The binder covers a mostly helical patch on ClpS, the ATP-dependent Clp protease adaptor from an Acidobacteriota bacterium. Two stretches of helix, each running into a loop, present a mixture of acidic, basic, polar and hydrophobic side chains.

Target sequence: MSSAVVLPELGEEVFEGEEFRDEKEKLYYVILLNDEDHTYDYVIEMLVDLFGFDEGKAYDHTVEVDKKGHSRLVTLPLAQAERKRDQIHAYGADWRLERSQGAMAALVEPVE

Starting nanobody (VHH): EVQLVESGGGLVQAGGSLRLSCVASGITSGLITLAWYRQPPGNERDWVATIMVLRKKYADSVKGRFTVSRDNAKNTLYLQMNSLEPEDTATYYCWDSDRDIWGQGTLVTVSS

Co-folded model of the target and the binder:
């Protein structure tokens, strides 16, 4: 990270905190990863439940995860993205499948 | 930014009922995962209930007695508390899980 700021201290130019720039400028993807231990219905329900998507948008993401191995769900500041990832990780197993032993996985990656 | 304001607390006899409200104002789009916590006098905050778009979850200590609900048209989260016990005495807070924003709290006192 290189948040350079010019700070005048002896009557030259002085500059100050950069805290707002770093937090406000950095956004992250929340990325859902495919697995074979969850049904389409599970993924659609989870996406509606945790992200407030309508069923059509949730279905489109579900198809994308199934066909491409992953899907970018939302773009958020780091803390919010991490909370969403954690919500996905805590959502639980798919009751429809005996082999399902836990939640799906998600990643948080910086936006370029 | 969202602001959360709880109300409805007060003094109630054991066995009684009380309904708490949490009104959200400001930028209320994206209020997806909301929760109630409580802080008994001299103790840490304890999780009570969480409401998502489709699902609700409750702490074991309140299952069957408390019901969380929401009215999206009014941007309001509710906690219906029945069969109150002295151990339910606490300051109750609502929480926007996604933004990590808390209300100011409303005091509930259950007398024996």
């Amino acid at each position: 990270m290189s948040s350079a700021v010019v700070l005048p201290e002896l009557g030259e130019e002085v500059f100050e905190g950069e805290e707002f720039r770093d937090e406000k400028e950095k956004l992250y993807y929340v990325i859902l990863l495919n697995d074979e231990d969850h049904t389409y219905d599970y993924v659609i329900e989870m996406l509606v439940d945790l992200f407030g998507f309508d069923e059509g948008k949730a279905y489109d993401h579900t198809v994308e995860v199934d066909k491409k191995g992953h899907s970018r769900l939302v773009t958020l500041p780091l803390a919010q993205a991490e909370r969403k990832r954690d919500q996905i990780h805590a959502y639980g197993a798919d009751w429809r499948l005996e082999r399902s032993q836990g939640a799906m996985a998600a990643l948080v990656e910086p936006v370029e | 930014e969202v602001q959360l304001v709880e109300s409805g607390g007060g003094l109630v006899q054991a066995g009684g009922s009380l309904r708490l409200s949490c009104v959200a104002s400001g930028i209320t789009s994206g209020l997806i995962t909301l929760a109630w916590y409580r802080q008994p006098p001299g103790n840490e905050r304890d999780w009570v209930a969480t409401i998502m778009v489709l699902r609700k979850k409750y702490a074991d200590s309140v299952k069957g007695r408390f019901t969380v609900s929401r009215d999206n048209a009014k941007n309001t989260l509710y906690l219906q508390m029945n069969s109150l016990e002295p151990e339910d005495t606490a300051t109750y807070y609502c929480w926007d899980s996604d933004r990590d924003i808390w209300g100011q709290g409303t005091l509930v006192t259950v007398s024996s």

On the target, one stretch runs from E45 to F51, followed by G52, and the other from Q80 to Y91, followed by G92. Numbering is sequential along each chain and follows no antibody scheme. All structures and binding changes here are computed predictions, and none is measured.

Every replacement is made in the binder, and each variant is compared with the working design, the best one so far. At first this is the starting nanobody, which the model cannot place on the target with confidence.

## Variant 1: D98L

Is D98L a good idea or a bad idea for binding?

Result: A bad idea; predicted binding drops. This CDR3 replacement trades a negative charge for a branched hydrocarbon. Neither version has a reliable placement on the target, so contacts cannot explain the drop. D98 stays.

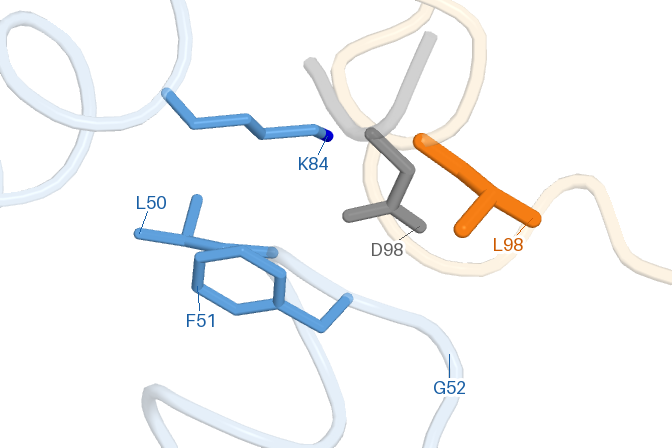
D98L near target L50, F51, G52 and K84, with the old binder laid onto the new pose, the old side chain in gray, the new one in orange and target residues in blue. Here and below, any dashes link polar atoms that lie close in one sampled model; a bond that most other predictions lack is treated as absent in the text.

## Variant 2: I32Q

Is the I32Q variant a weaker or stronger partner for the target?

Result: Weaker, the prediction suggests. Glutamine puts a polar amide where CDR1 had a hydrophobic side chain. The binding position remains uncertain, leaving no contacts to interpret, and I32 is kept.

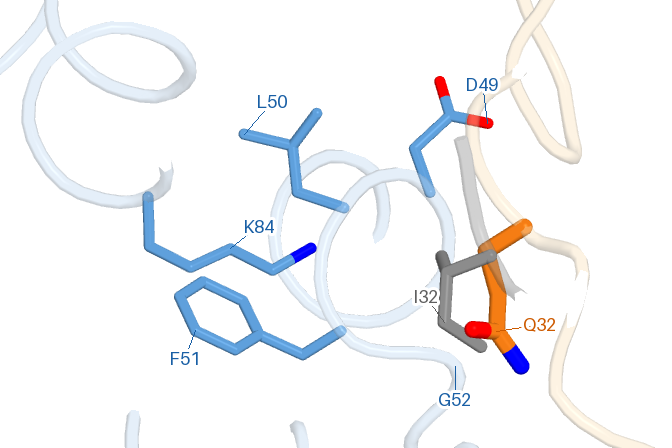
I32Q with target D49, L50, F51, G52 and K84.

## Variant 3: D98E

Does D98E weaken or strengthen the binder's grip?

Result: It weakens the predicted grip. Glutamate keeps the negative charge in CDR3 but holds it one carbon farther out. Charge alone may therefore be insufficient here, although without a dependable model of the complex that is a guess. The working design is unchanged.

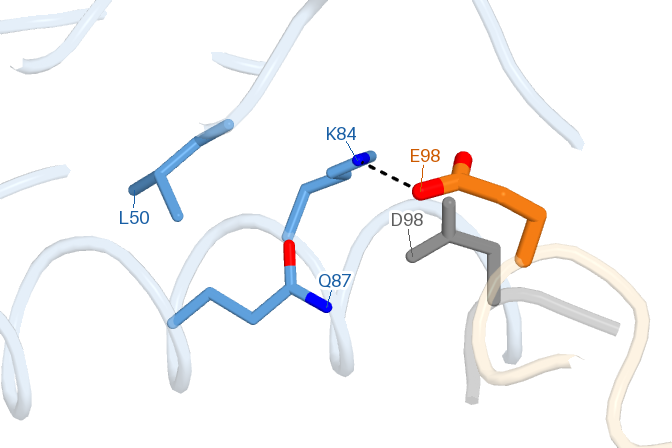
D98E with target L50, K84 and Q87.

## Variant 4: T33V

Would T33V be likely to compromise the binder's hold?

Result: Unlikely; the predicted hold tightens greatly. The binder now settles into a well-defined position, with V33 in CDR1 resting against target L50 and Q87.

Valine has nearly the shape of threonine, with a methyl group in place of the hydroxyl. A hydroxyl is costly to bury without a hydrogen-bond partner, so the methyl probably makes a better neighbour for the target's leucine. T33V enters the working design.

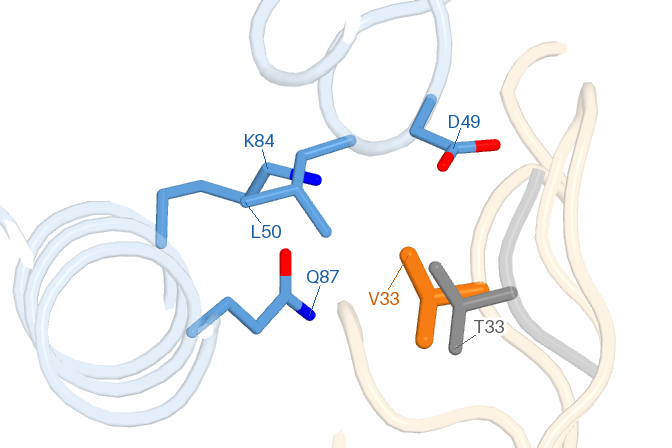
T33V with target D49, L50, K84 and Q87.

## Variant 5: D98N

True or false: the D98N variant would outperform the working design in binding.

Result: False; it is predicted to do far worse. In the working design, D98 forms a salt bridge with target K84, a hydrogen bond to Q87 and a backbone hydrogen bond to R83. With asparagine, the model no longer finds a convincing placement.

The two side chains are almost the same size, which points to the lost charge as the likely cause. Given the earlier drop with glutamate, this position seems to need both the charge and the short reach of aspartate. D98 stays.

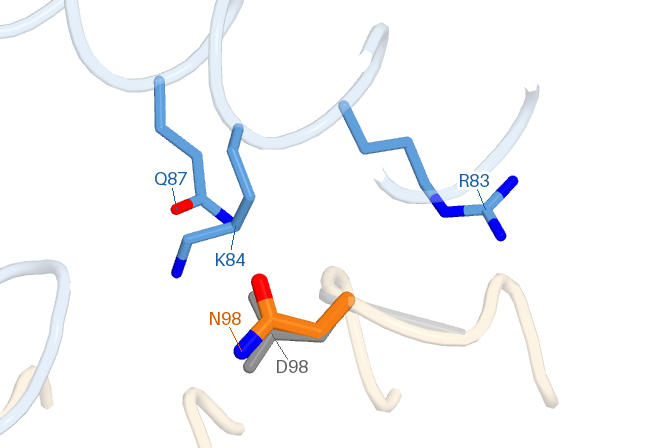
D98N with target R83, K84 and Q87, the variant laid onto the earlier design's pose.

## Variant 6: D100S

Is D100S a good idea or a bad idea for binding?

Result: Neither, really. Predicted binding holds about steady. In CDR3, D100 lies against target R83 without forming a salt bridge, and serine keeps that contact, so the charge seems dispensable.

Elsewhere, binder D98 gains packing against target K84, while binder M52 and K57 lose their contacts with target Y91. With no clear gain, the working design keeps D100.

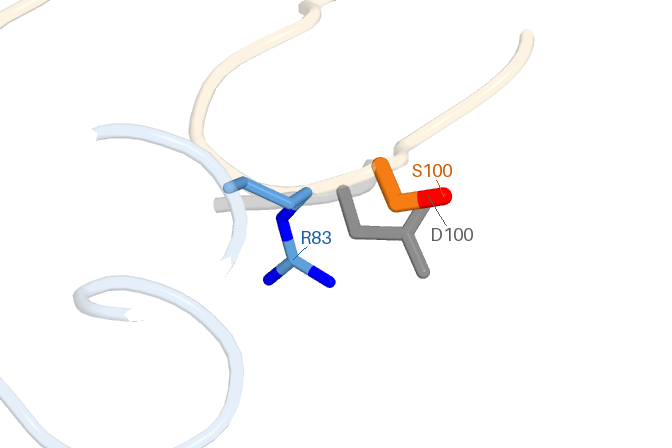
D100S with target R83.

## Variant 7: D98Q

Is the D98Q variant a weaker or stronger partner for the target?

Result: Much weaker, according to the prediction. Glutamine is both neutral and longer than aspartate. It cannot reproduce the salt bridge to target K84, and the arrangement that also linked D98 to R83 and Q87 gives way to an uncertain placement. The replacement is dropped.

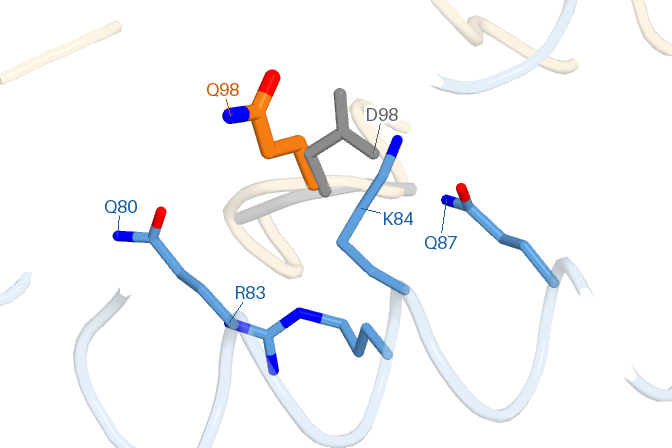
D98Q with target Q80, R83, K84 and Q87, the variant laid onto the earlier design's pose.

## Variant 8: V33Y/S97Y

Does V33Y/S97Y weaken or strengthen the binder's grip?

Result: It weakens the predicted grip. Y33 in CDR1 still rests on target L50 and Q87, as valine does. In CDR3, S97 has a hydrogen bond to target Q87 and a backbone one to R83, whereas Y97 only grazes those residues. Binder M52 and K57 also lose contact with target Y91, while binder D98 gains packing on K84.

The lost hydrogen bonds at position 97 are a plausible cause, but the effects of the two bulky rings cannot be separated. Neither is kept.

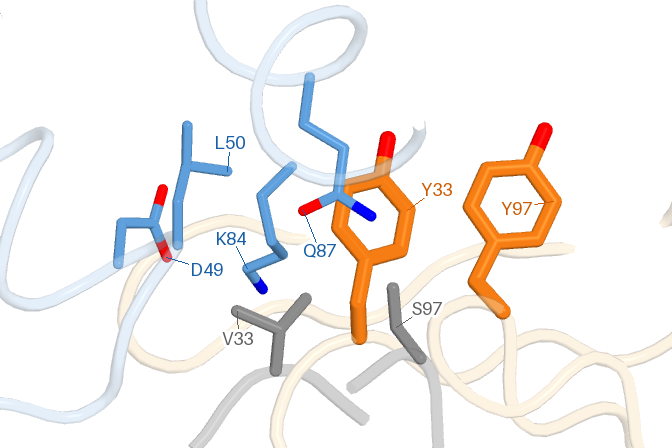
V33Y/S97Y with target D49, L50, K84 and Q87.

## Variant 9: M52H

Would M52H be likely to compromise the binder's hold?

Result: Yes, and severely, in the prediction. M52 in CDR2 nestles against target D49, L50 and Y91, and with histidine the binder has no trustworthy placement. A flexible, nonpolar methionine can probably adapt to this surface in a way that a rigid, polar ring cannot. M52 stays.

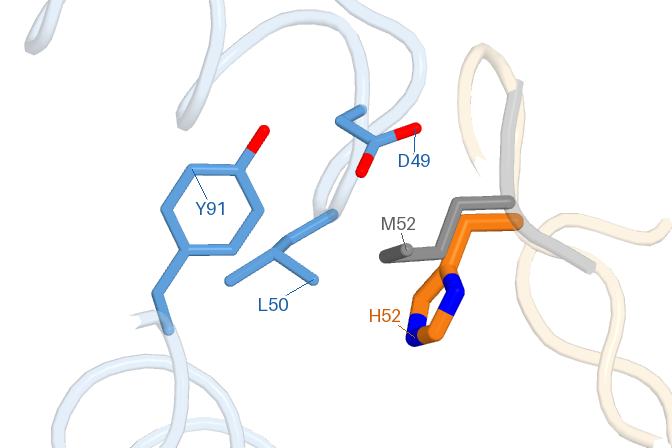
M52H with target D49, L50 and Y91.

## Variant 10: R55N

True or false: the R55N variant would outperform the working design in binding.

Result: True; it is predicted to do far better. R55 in CDR2 forms a salt bridge with target D49, and packs against and hydrogen-bonds to Y91. Asparagine gives these up and instead hydrogen-bonds to target E45 and D49. The packing and backbone hydrogen bond with D49 persist.

A short amide may suit these acidic residues because it donates hydrogen bonds without a long, flexible chain having to be fixed in place. Losing a salt bridge need not be a setback. R55N joins T33V in the working design.

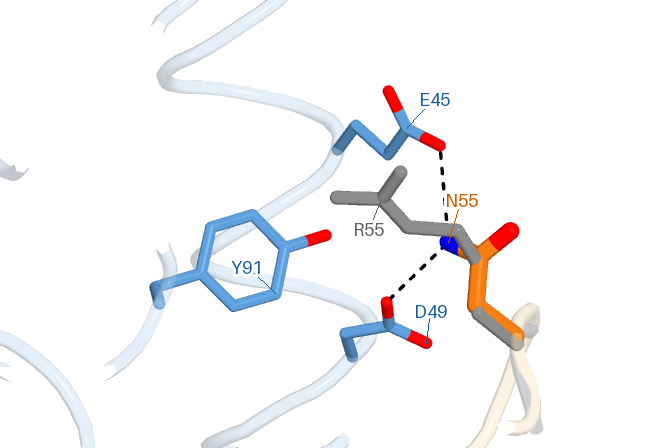
R55N with target E45, D49 and Y91.

## Variant 11: I32L/R99E

Is I32L/R99E a good idea or a bad idea for binding?

Result: A good idea; predicted affinity rises. In CDR1, I32 touches target L50 and F51, while leucine touches only F51. In CDR3, R99 merely brushes target R83, and glutamate brushes Q80 and R83. CDR2 loses a backbone-to-backbone hydrogen bond from V53 to target D49, the packing of L54 on D49, and the hydrogen bond from N55 to target E45.

These contacts do not explain the gain. Reversing a positive charge near the target's arginine could ease repulsion, but neither replacement can be credited alone. Both are carried forward.

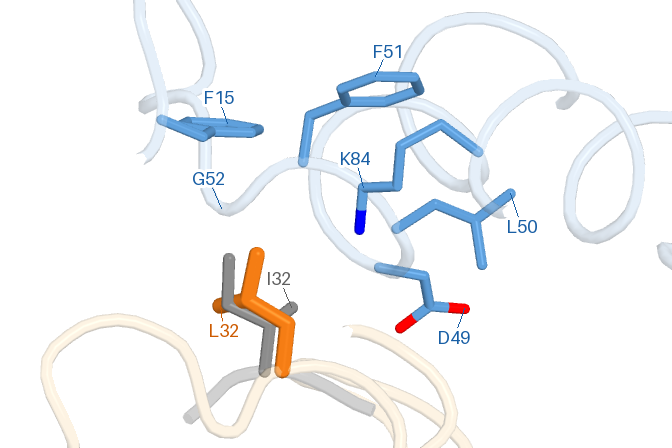
I32L with target F15, D49, L50, F51, G52 and K84.

## Variant 12: L54F

Is the L54F variant a weaker or stronger partner for the target?

Result: Weaker, as modelled. L54 in CDR2 lies across target E45 and V48. Phenylalanine keeps the V48 contact and the backbone hydrogen bond to target D49, but loses E45. The flat ring seems to follow this helix less well than branched leucine does, and L54 stays.

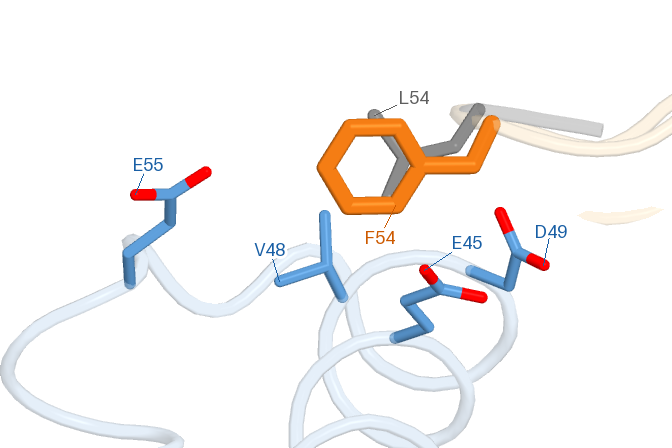
L54F with target E45, V48, D49 and E55.

## Variant 13: L32I/S97D

Does L32I/S97D weaken or strengthen the binder's grip?

Result: It greatly weakens the predicted grip. Isoleucine in CDR1 keeps the contact with target F51 and adds G52. In CDR3, D97 keeps serine's hydrogen bond to target Q87, and adds salt bridges to R83 and K84 and a backbone hydrogen bond to R83. Binder L54 gains packing on target D49, and binder N55 gains hydrogen bonds to E45 and Y91.

However, binder V33 loses target Q87, M52 loses Y91, and D98 loses its backbone bond to R83. A second acid beside D98 may disturb the fit, though the drop cannot be assigned to either replacement. New contacts do not guarantee a better design, and both replacements are dropped.

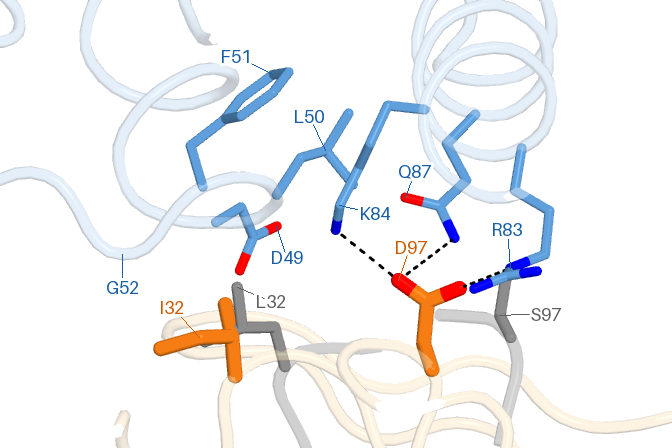
L32I/S97D with target D49, L50, F51, G52, R83, K84 and Q87.

## Variant 14: S97T

Would S97T be likely to compromise the binder's hold?

Result: Yes, the predicted hold loosens. Threonine keeps serine's hydrogen bond to target Q87, so the contacts offer no explanation. Its extra methyl may crowd this part of CDR3, which would fit the drops in the variants carrying the larger tyrosine or aspartate here. S97 stays.

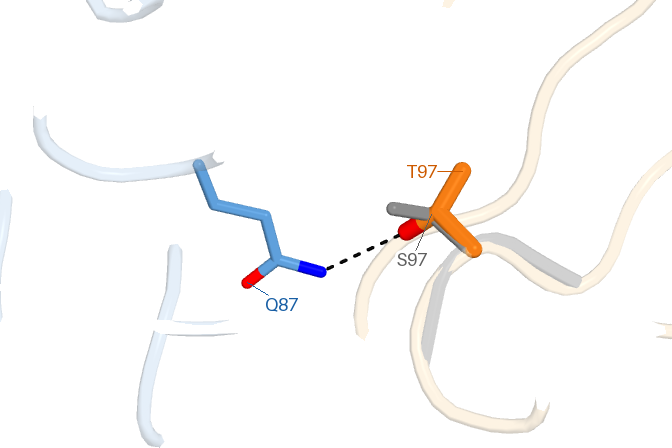
S97T with target Q87.

## Variant 15: D98Q

True or false: D98Q, made in the current working design, would improve its binding.

Result: False; predicted binding falls sharply. This time the binder keeps a defined position, and Q98 retains the backbone hydrogen bond to target R83. The salt bridge to K84 and the hydrogen bond to Q87 both disappear.

Gains elsewhere, from binder L32 to target G52, N55 to E45 and S97 to R83, do not compensate. The short acidic side chain again appears to be what matters, and D98 stays.

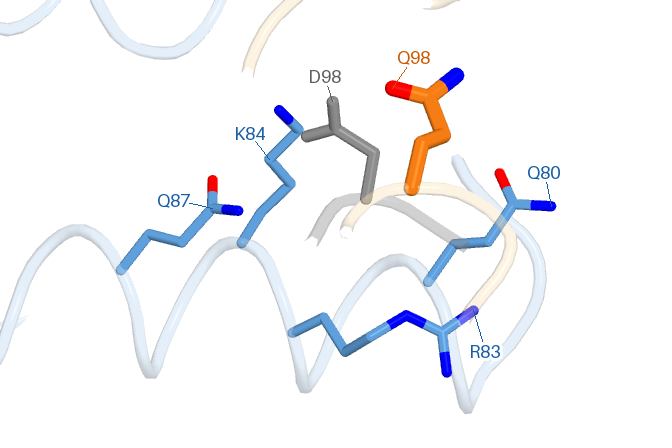
D98Q with target Q80, R83, K84 and Q87.

## Variant 16: M52L/V53Y

Is M52L/V53Y a good idea or a bad idea for binding?

Result: A bad idea; predicted binding drops steeply. Both replacements sit in CDR2. Leucine keeps only target D49, losing methionine's contacts with L50 and Y91. Tyrosine rests on target V48 and D49 as valine does, but lacks the backbone hydrogen bond to D49. Binder N55 regains its hydrogen bond to target E45.

As with histidine, methionine's reach and flexibility may be what is missing, though the bulky tyrosine could be responsible too. Neither replacement is kept.

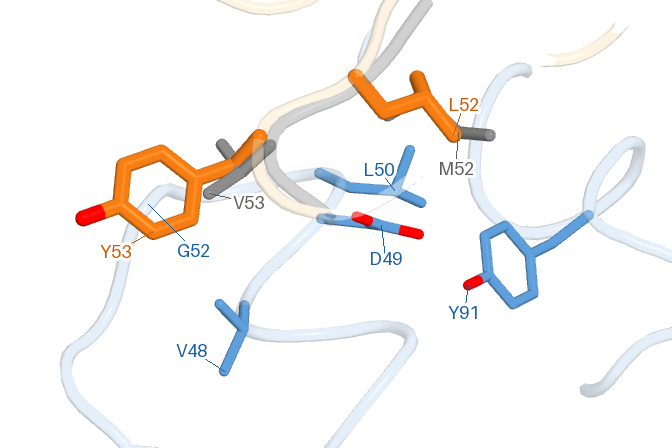
M52L/V53Y with target V48, D49, L50, G52 and Y91.

## What this target wants

The best design overall carries I32L/T33V/R55N/R99E. It is predicted to bind far better than the starting nanobody, with a confidently modelled interface.

Final sequence: EVQLVESGGGLVQAGGSLRLSCVASGITSGLLVLAWYRQPPGNERDWVATIMVLNKKYADSVKGRFTVSRDNAKNTLYLQMNSLEPEDTATYYCWDSDEDIWGQGTLVTVSS

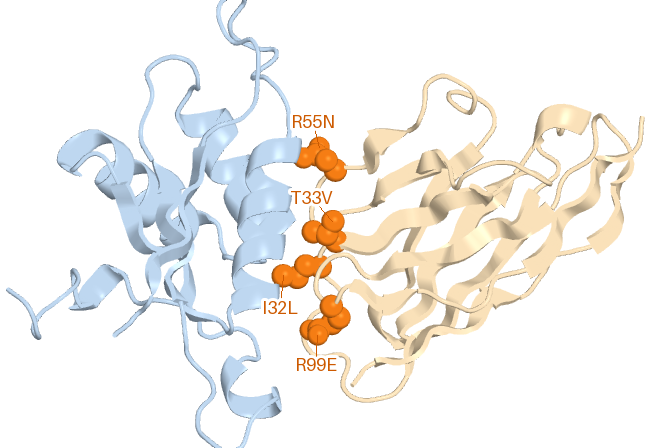
The whole final complex, with the target in pale blue, the binder in pale orange and side chains that differ from the start as orange spheres.

The predictions favor nonpolar side chains around target L50 and F51. Valine at binder position 33 covers L50 and Q87, leucine at 32 meets F51, and flexible methionine at 52 spans D49, L50 and Y91.

Along target E45, V48 and D49, they favor aliphatic V53 and L54 and a short amide at binder position 55, all making backbone hydrogen bonds to D49. Binder K57 adds a hydrogen bond to the backbone of target Y91.

At target R83, K84 and Q87, they favor aspartate at binder position 98 for the salt bridge to K84, with a small serine at 97 bonding to Q87. Position 100 tolerates serine as well as aspartate, and glutamate at 99 is supported only together with L32.

The predictions argue against neutralizing or lengthening binder D98, enlarging S97, replacing M52, placing polar side chains at 32 or 33, and putting an aromatic ring at 54. Variants with tyrosine at 33 or 53 also fare worse, though each carries a second replacement.